Interviewer: The target is large ribosomal subunit protein uL24: MTKLHLKKGDSVQVIAGEYKGEQGKVLEVFPAKSRAIVEGVNVVTKHVKPSAANPQGGITEEEVPIHISNLMVLDPKSGEPTRIGRRVNDEGKIERYSKTSGEVLK

The starting minibinder is: SRYLDRLIRLAERARRNPERAPFVFRNIIRQLRMKGRSERVIRELERIMERNPRDPRRAMREIEEFLRELMRREQ

The two are predicted to dock like this:
């Protein structure tokens, strides 16, 4: 089983490629393809012609999935990219934490 | 500050790809808010975009200049 470093709801930064430096929240993860949709990142525009379903038409925006190798989780304290660790919490469950600050990632 | 350097680079890159300026601007604003910058700083950047509605390259250049000045004041 492939263990992904990202989860829905994580704040991340793009660390490589055309969108390097952009940040956003993970909206959805596609484990089988190792991709994620990140709010406000890798956004494309489409020109939608007027139609019965959309009489106004116009320009729409859509986040396109990005490969998770281009993403790092943000440290909750500093807001900067961090590596994550895993440890057992007081309830005996494995939790993720930021190696930079030690803060727990939910 | 390191994050201001990152934002400056985003604005610089957007000058070379002005079709992305609206998306880059929104991302810059999001990051500034996450870092606790005042709404006054946010409004200054919004005014830059508002006064350059058809010139995204100029808008991104002015944003870059504003961010560099902001960084200088922190040092």
């Amino acid at each position: 089983m492939t263990k992904l470093h990202l989860k829905k709801g994580d704040s991340v930064q793009v660390i490589a490629g055309e969108y390097k430096g952009e940040q956003g929240k993970v909206l959805e993860v596609f484990p089988a393809k190792s991709r994620a949709i990140v709010e406000g990142v890798n956004v494309v525009t489409k020109h939608v012609k007027p139609s019965a379903a959309n009489p106004q038409g116009g320009i729409t925006e859509e986040e396109v999935p990005i490969h998770i190798s281009n993403l790092m989780v943000l440290d909750p304290k500093s807001g900067e990219p961090t590596r994550i660790g895993r440890r057992v919490n007081d309830e005996g469950k494995i939790e993720r934490y930021s190696k930079t600050s030690g803060e727990v990632l939910k | 500050s390191r994050y201001l350097d990152r934002l400056i680079r985003l604005a610089e890159r957007a000058r070379r790809n002005p079709e992305r300026a609206p998306f880059v601007f929104r991302n810059i604003i999001r990051q500034l808010r996450m870092k606790g910058r005042s709404e006054r700083v946010i409004r200054e950047l919004e005014r830059i975009m508002e006064r350059n509605p058809r010139d995204p390259r100029r808008a991104m250049r002015e944003i870059e200049e504003f961010l560099r000045e902001l960084m200088r004041r922190e040092q």

Designer: Every structure and binding effect here is inferred by computation, not observed.

Interviewer: The first candidate changes binder Gln31 to His. In helix 2, the glutamine hydrogen-bonds to the target's Gly21 backbone and to Gln23, which it also rests against. Is binding tightened or loosened?

Designer: Greatly loosened, by the look of the prediction, so the starting design remains our reference, the best so far. No reliable binding arrangement emerges. A rigid ring probably cannot reproduce the amide's hydrogen-bond geometry.

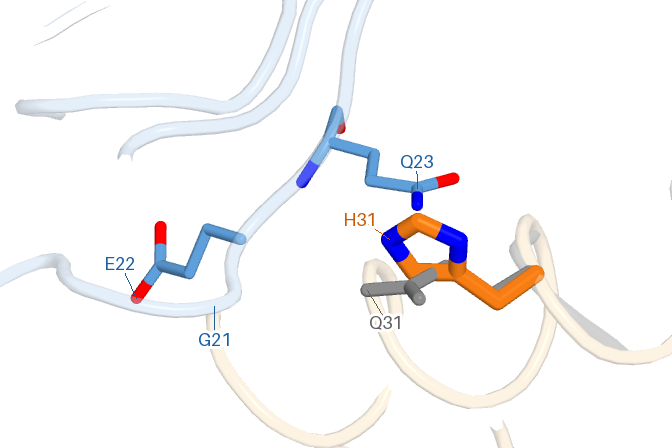
Gln31 to His, overlaid on the earlier pose, with the old side chain gray, the new one orange, and target Gly21, Glu22 and Gln23 blue. Only one of the repeated predictions is pictured each time, with dashes for its possible hydrogen bonds; the description keeps to bonds found in a majority of the models.

Interviewer: Next come Tyr3 to Trp and Arg13 to Lys, in binder helix 1. The tyrosine grazes target Glu80, and the arginine hydrogen-bonds to the target's Lys20 backbone. Is the pair neutral for binding?

Designer: No, it is predicted to be beneficial, and both changes enter the reference. The new residues keep those contacts, while binder Arg20 gains a hydrogen bond to the target's Val43 backbone. That bond may help, but neither change can be credited alone.

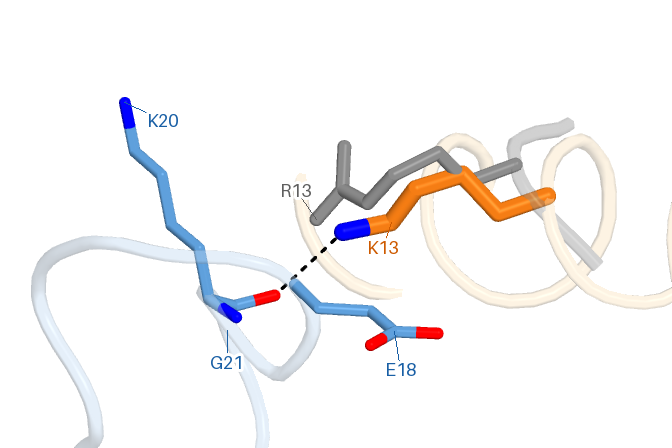
Arg13 to Lys, beside target Glu18, Lys20 and Gly21.

Interviewer: Now binder Lys13 to Arg comes with Glu19 to Asp in helix 2. The lysine bonds to the target's Lys20 backbone, and the glutamate brushes target Thr45 and His47. Is this a stronger binder than the reference, or a weaker one?

Designer: A much weaker one, as modelled. Arg13 keeps the backbone bond, but Asp19 has no lasting contact, and binder Arg20 loses its bond to target Val43. That loss may contribute, though either change could be responsible.

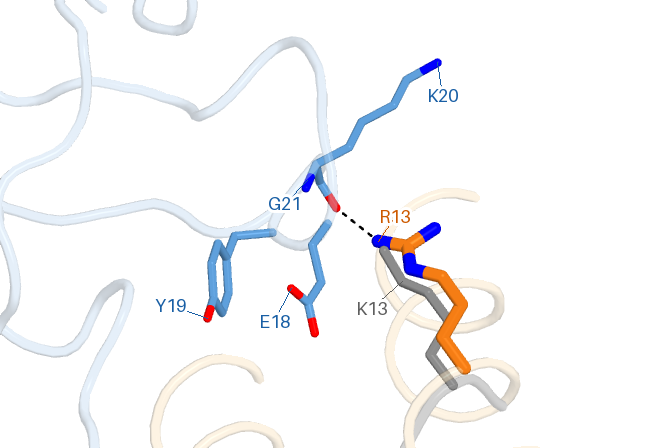
Lys13 to Arg, with target Glu18, Tyr19, Lys20 and Gly21.

Interviewer: I'm deciding whether to order binder Leu10 to Lys. This helix 1 leucine lies against target Gly21. Does the candidate bind better or worse than the reference?

Designer: Worse; predicted binding drops sharply, and its placement on the target becomes uncertain. Glycine leaves the target's backbone exposed for leucine to cover, and a charged group is probably costly in such close quarters.

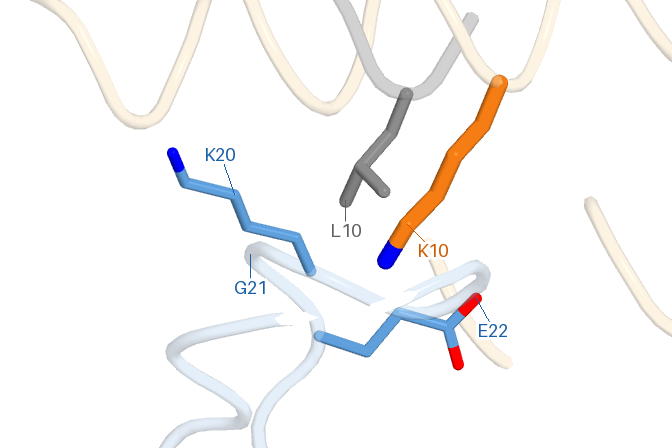
Leu10 to Lys, near target Lys20, Gly21 and Glu22.

Interviewer: Take Glu19 to Asn with Arg26 to Tyr, in binder helix 2. The glutamate skims target Thr45 and His47, while the arginine forms a salt bridge with target Glu61. Is this candidate worse at binding?

Designer: No, it is computed to be about equivalent, and the reference stays. Neither new residue holds a contact. Binder Phe23 also loses target Thr45, and binder Asn27 loses a bond to the target's Gly40 backbone. The salt bridge seems dispensable, unless the changes offset each other.

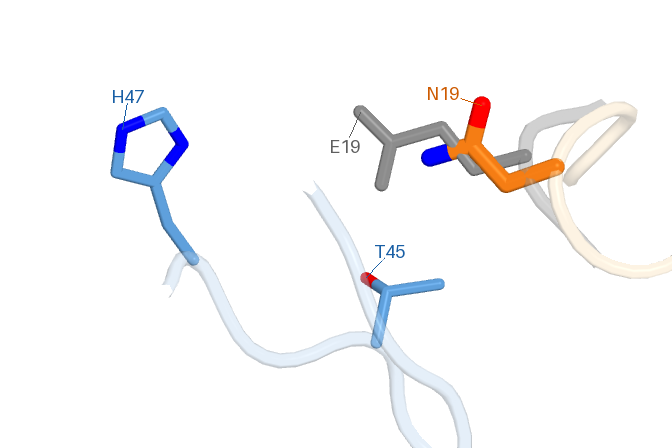
Glu19 to Asn, with target Thr45 and His47.

Interviewer: Binder Lys13 to Asp replaces the side chain that bonds to the target's Lys20 backbone. Does that tighten or loosen binding?

Designer: It loosens it considerably in the prediction. Asp13 makes no stable contact. Aspartate is short and cannot donate a hydrogen bond to a backbone carbonyl, and nearby target Glu18 may repel it.

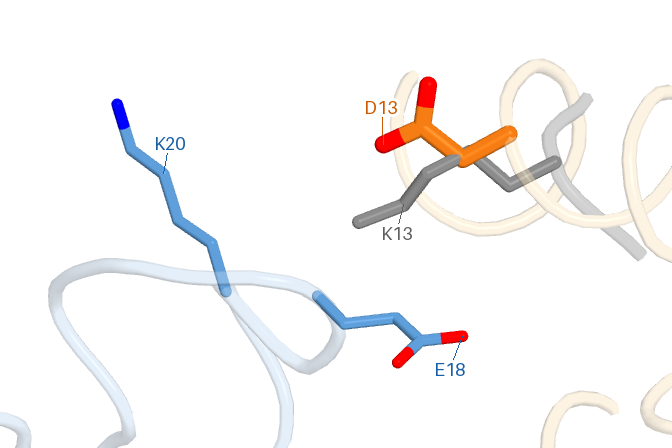
Lys13 to Asp, beside target Glu18 and Lys20.

Interviewer: In binder helix 2, Asn27 sits against target Glu22 and hydrogen-bonds to the backbone of target Gln23 and Gly40. Is Asn27 to Gln a neutral change?

Designer: No, it is expected to be detrimental. Glutamine keeps the same partners, so the contacts don't explain the decline. Perhaps fitting a longer side chain into the same space introduces strain.

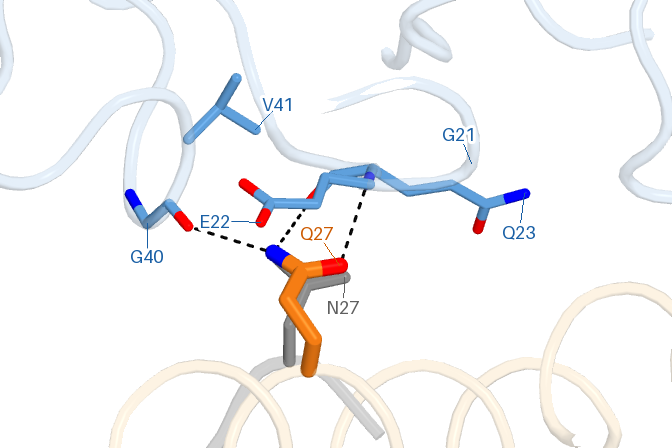
Asn27 to Gln, among target Gly21, Glu22, Gln23, Gly40 and Val41.

Interviewer: Another candidate combines binder Arg6 to Pro with Asn27 to Phe. The asparagine has those same contacts. The arginine, in helix 1, leans on target Gln13 and Gly21, hydrogen-bonds to that glutamine and pairs with target Glu80. Stronger or weaker?

Designer: Far weaker, the prediction says, with no dependable fit. Proline can disrupt a helix, and phenylalanine cannot supply asparagine's hydrogen bonds. Either or both could be at fault.

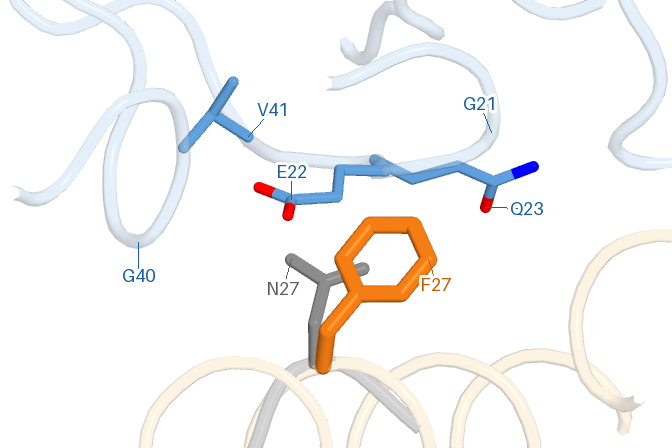
Asn27 to Phe, superimposed on the earlier pose, near target Glu22, Gln23 and Gly40.

Interviewer: Suppose I order binder Arg20 to Tyr. This helix 2 arginine rests on target Tyr19, forms a salt bridge with target Glu22 and bonds to the target's Val43 backbone. Should I expect better or worse binding?

Designer: Expect much worse. The candidate has no convincing position on the target. Tyrosine could offer packing, but it lacks the positive charge and branched hydrogen-bond donors that probably let arginine serve these partners together.

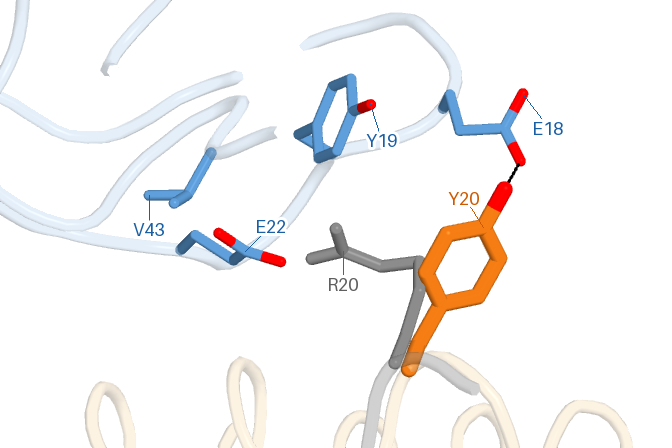
Arg20 to Tyr, with target Glu18, Tyr19, Glu22 and Val43.

Interviewer: What about binder Arg20 to Trp, replacing the same links to target Tyr19, Glu22 and Val43? Is it worse than the reference?

Designer: Yes, predicted binding is far worse, and the complex is again uncertain. With both aromatic replacements faring poorly, ring surface seems no substitute for arginine's charge and reach.

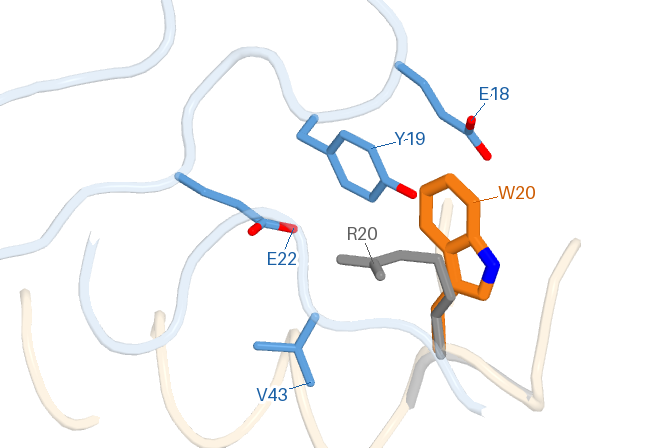
Arg20 to Trp, placed on the earlier pose, beside target Glu18, Tyr19, Glu22 and Val43.

Interviewer: Binder Gln31 to His comes up again, now alongside Trp3 and Lys13. Here the glutamine bonds to the target's Gly21 backbone and lies against target Gln23. Is binding tightened or loosened?

Designer: Greatly loosened, judging by the model, with no trustworthy arrangement to inspect. The same result in both backgrounds suggests that histidine itself suits this spot poorly.

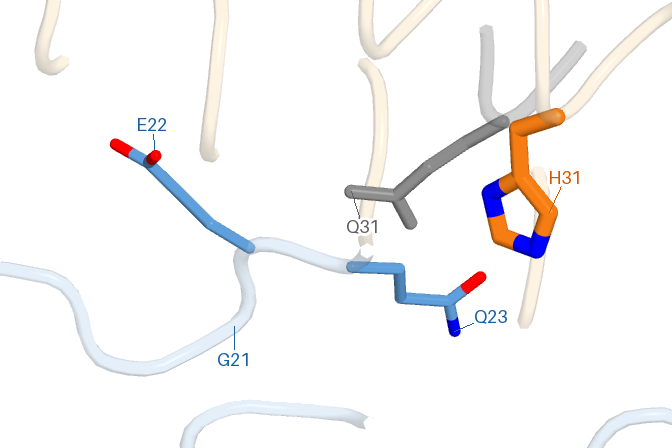
Gln31 to His, near target Gly21, Glu22 and Gln23.

Interviewer: In the loop between binder helices 1 and 2, the reference's Asn17 only just reaches target Glu18. Is Asn17 to Lys neutral for binding?

Designer: No, it is predicted to help, and this candidate becomes the reference. Lys17 forms a salt bridge with target Glu18. Its extra length and positive charge likely turn a marginal contact into a useful one.

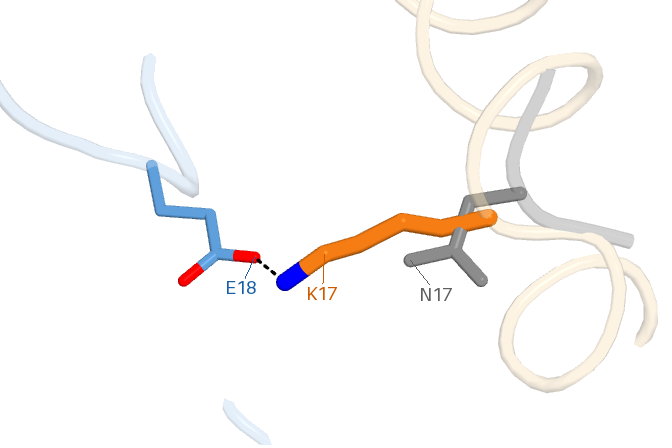
Asn17 to Lys, beside target Glu18.

Interviewer: Binder Phe23, in helix 2, covers Val43, Thr45 and Glu61 on the target's strands. Does Phe23 to Gly make a stronger binder or a weaker one?

Designer: A far weaker one, by prediction. Gly23 keeps no steady hold on the target. Removing the ring presumably leaves that patch uncovered, and glycine may also destabilize the helix.

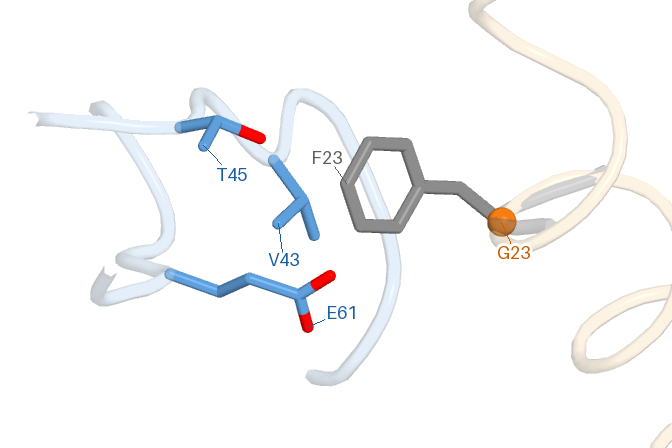
Phe23 to Gly, with target Val43, Thr45 and Glu61.

Interviewer: I'm weighing an order for binder Lys13 to Arg with Gln31 to Arg. The lysine now bonds to the backbone of target Glu18 and Lys20, and the glutamine still meets target Gly21 and Gln23. Better or worse?

Designer: Worse; computed binding falls steeply, and no reliable placement emerges. Arginine may be too large for position 31. However, both candidates restoring Arg13 fare badly, each with another change, so the blame cannot be assigned.

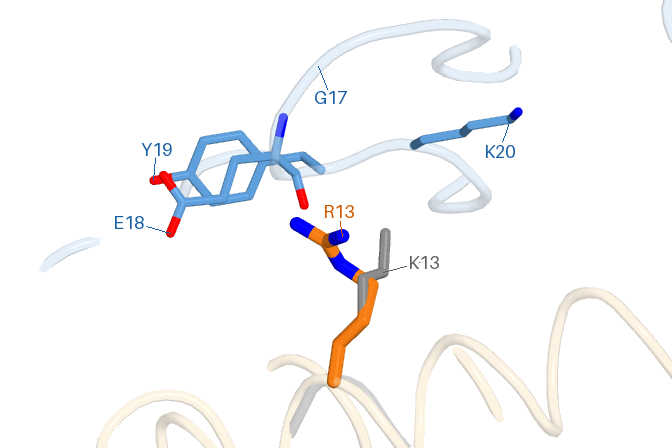
Lys13 to Arg, overlaid on the earlier pose, near target Gly17, Glu18, Tyr19 and Lys20.

Interviewer: Binder Phe23 to His swaps the ring lying on target Val43, Thr45 and Glu61. Is this candidate worse at binding?

Designer: Yes, it is modelled as worse. His23 retains target Val43 and Glu61 but loses Thr45, and binder Asn27 loses its bond to target Gly40. The decline is milder than with glycine, suggesting that a smaller, more polar ring does part of the job.

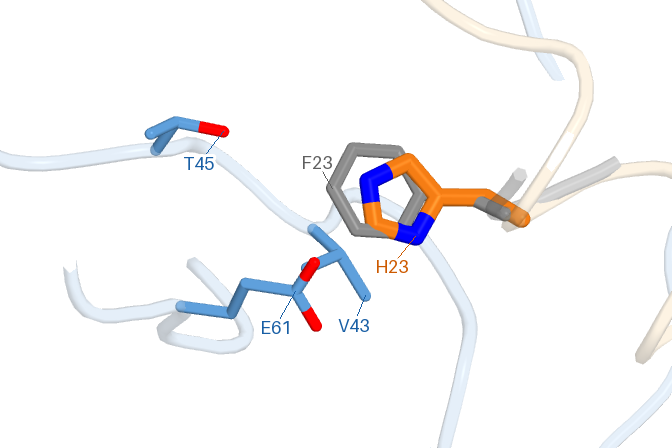
Phe23 to His, beside target Val43, Thr45 and Glu61.

Interviewer: Binder Arg6 touches target Gln13 and Gly21 and pairs with target Glu80. With Arg6 to Glu, is binding tightened or loosened?

Designer: Loosened a great deal, going by the prediction. Glu6 keeps only the contact with target Gly21, although binder Gln31 gains a hydrogen bond to target Gln23. Reversing the charge probably turns attraction to target Glu80 into repulsion.

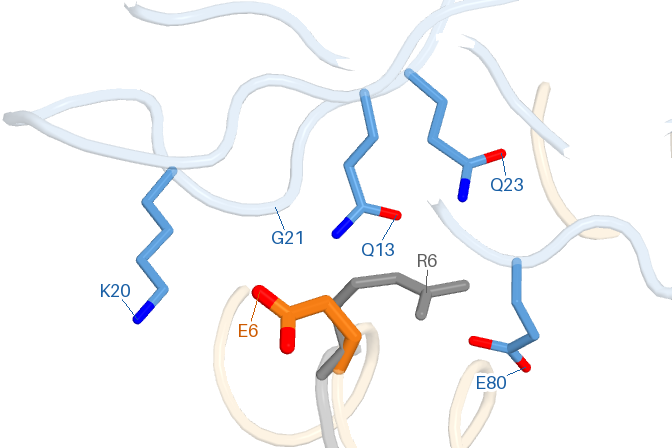
Arg6 to Glu, with target Gln13, Gly21, Gln23 and Glu80.

Interviewer: Consider binder Lys17 to Thr with Arg20 to Ser. The lysine pairs with target Glu18, and the arginine engages target Tyr19, Glu22 and Val43. Is the combination neutral?

Designer: No, it is predicted to be highly detrimental, leaving the binding arrangement unresolved. Short, uncharged side chains cannot replace either salt bridge, which likely matters, though their separate effects are unknown.

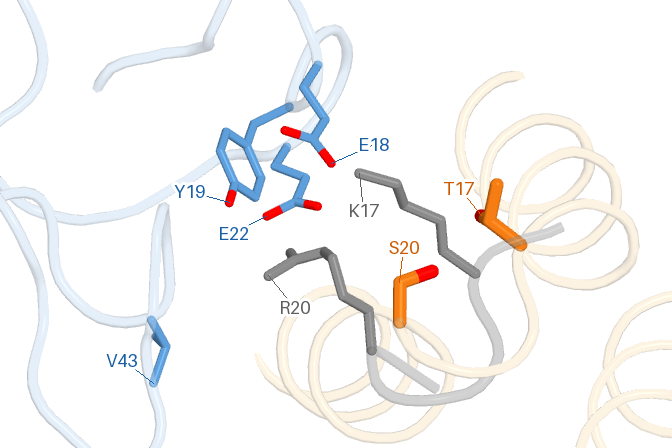
Arg20 to Ser and Lys17 to Thr, near target Glu18, Tyr19, Glu22 and Val43.

Interviewer: In binder helix 2, Arg30 rests on target Gly24 and forms a salt bridge with target Glu39. Which describes Arg30 to Trp, stronger or weaker?

Designer: Stronger, as modelled, and the change joins the reference. Trp30 gives up the salt bridge and lies against both Gln23 and Gly24 of the target. A broad, flat ring probably suits the strand surface that glycine leaves open.

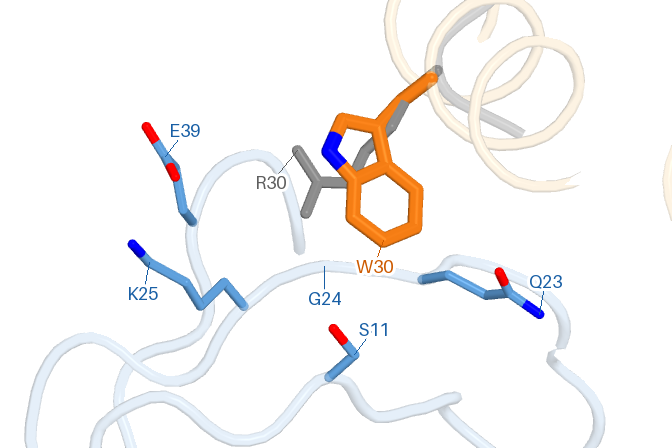
Arg30 to Trp, among target Ser11, Gln23, Gly24, Lys25 and Glu39.

Interviewer: Should I order binder Leu32 to Met? This helix 2 leucine has no persistent target contact. Is binding better or worse?

Designer: Neither; it is predicted to be about the same, so the reference keeps leucine. Methionine makes no lasting contact either, and exchanging similar hydrophobic residues probably leaves the interface undisturbed.

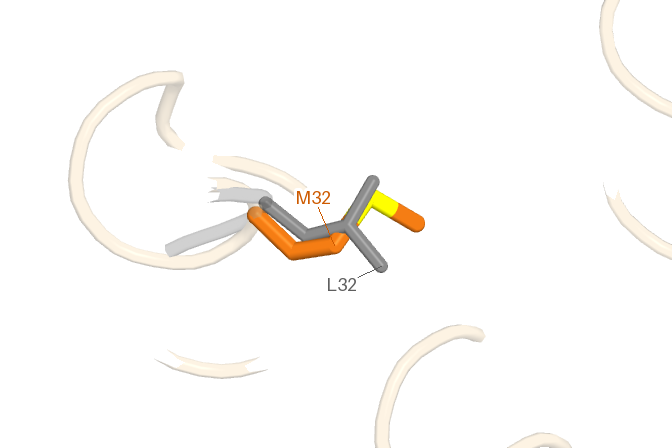
Leu32 to Met, with no target residue close enough to show.

Interviewer: Which design is best overall?

Designer: The one carrying Tyr3 to Trp, Arg13 to Lys, Asn17 to Lys and Arg30 to Trp. It is predicted to bind far better than the start, with a confidently modelled interface.

Its sequence is: SRWLDRLIRLAEKARRKPERAPFVFRNIIWQLRMKGRSERVIRELERIMERNPRDPRRAMREIEEFLRELMRREQ

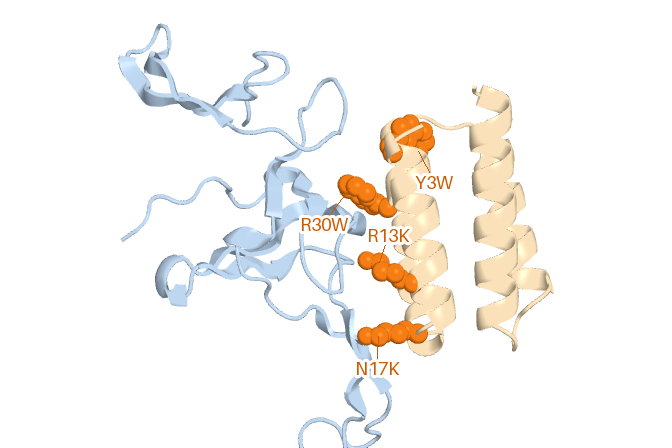
The final complex, with the target pale blue, the binder pale orange and the side chains that differ from the start as orange spheres.

Interviewer: What does this target want from a binder?

Designer: The predictions favor long, positive side chains facing several target glutamates: binder Arg6 at Glu80, Lys17 at Glu18 and Arg20 at Glu22. Salt bridges are not equally valuable, though. Binder Arg26 appears replaceable, position 30 does better with tryptophan, and Lys35, which reaches target Ser78 and Glu80, is untested.

They also favor hydrophobic cover on the target's strands, with binder Leu10 over Gly21 and Glu22, Phe23 over Val43, Thr45 and Glu61, and Trp30 over Gln23 and Gly24. Exposed target backbone calls for well-fitted hydrogen-bonding groups, supplied by binder Lys13, Asn27 and Gln31, although the gain with Lys13 cannot be separated from Trp3.

On the binder, the predictions argue against acidic residues at 6 or 13, lysine at 10, aromatic rings at 20, glycine or histidine at 23, and histidine at 31. At 27, even lengthening asparagine by one carbon is expected to weaken binding.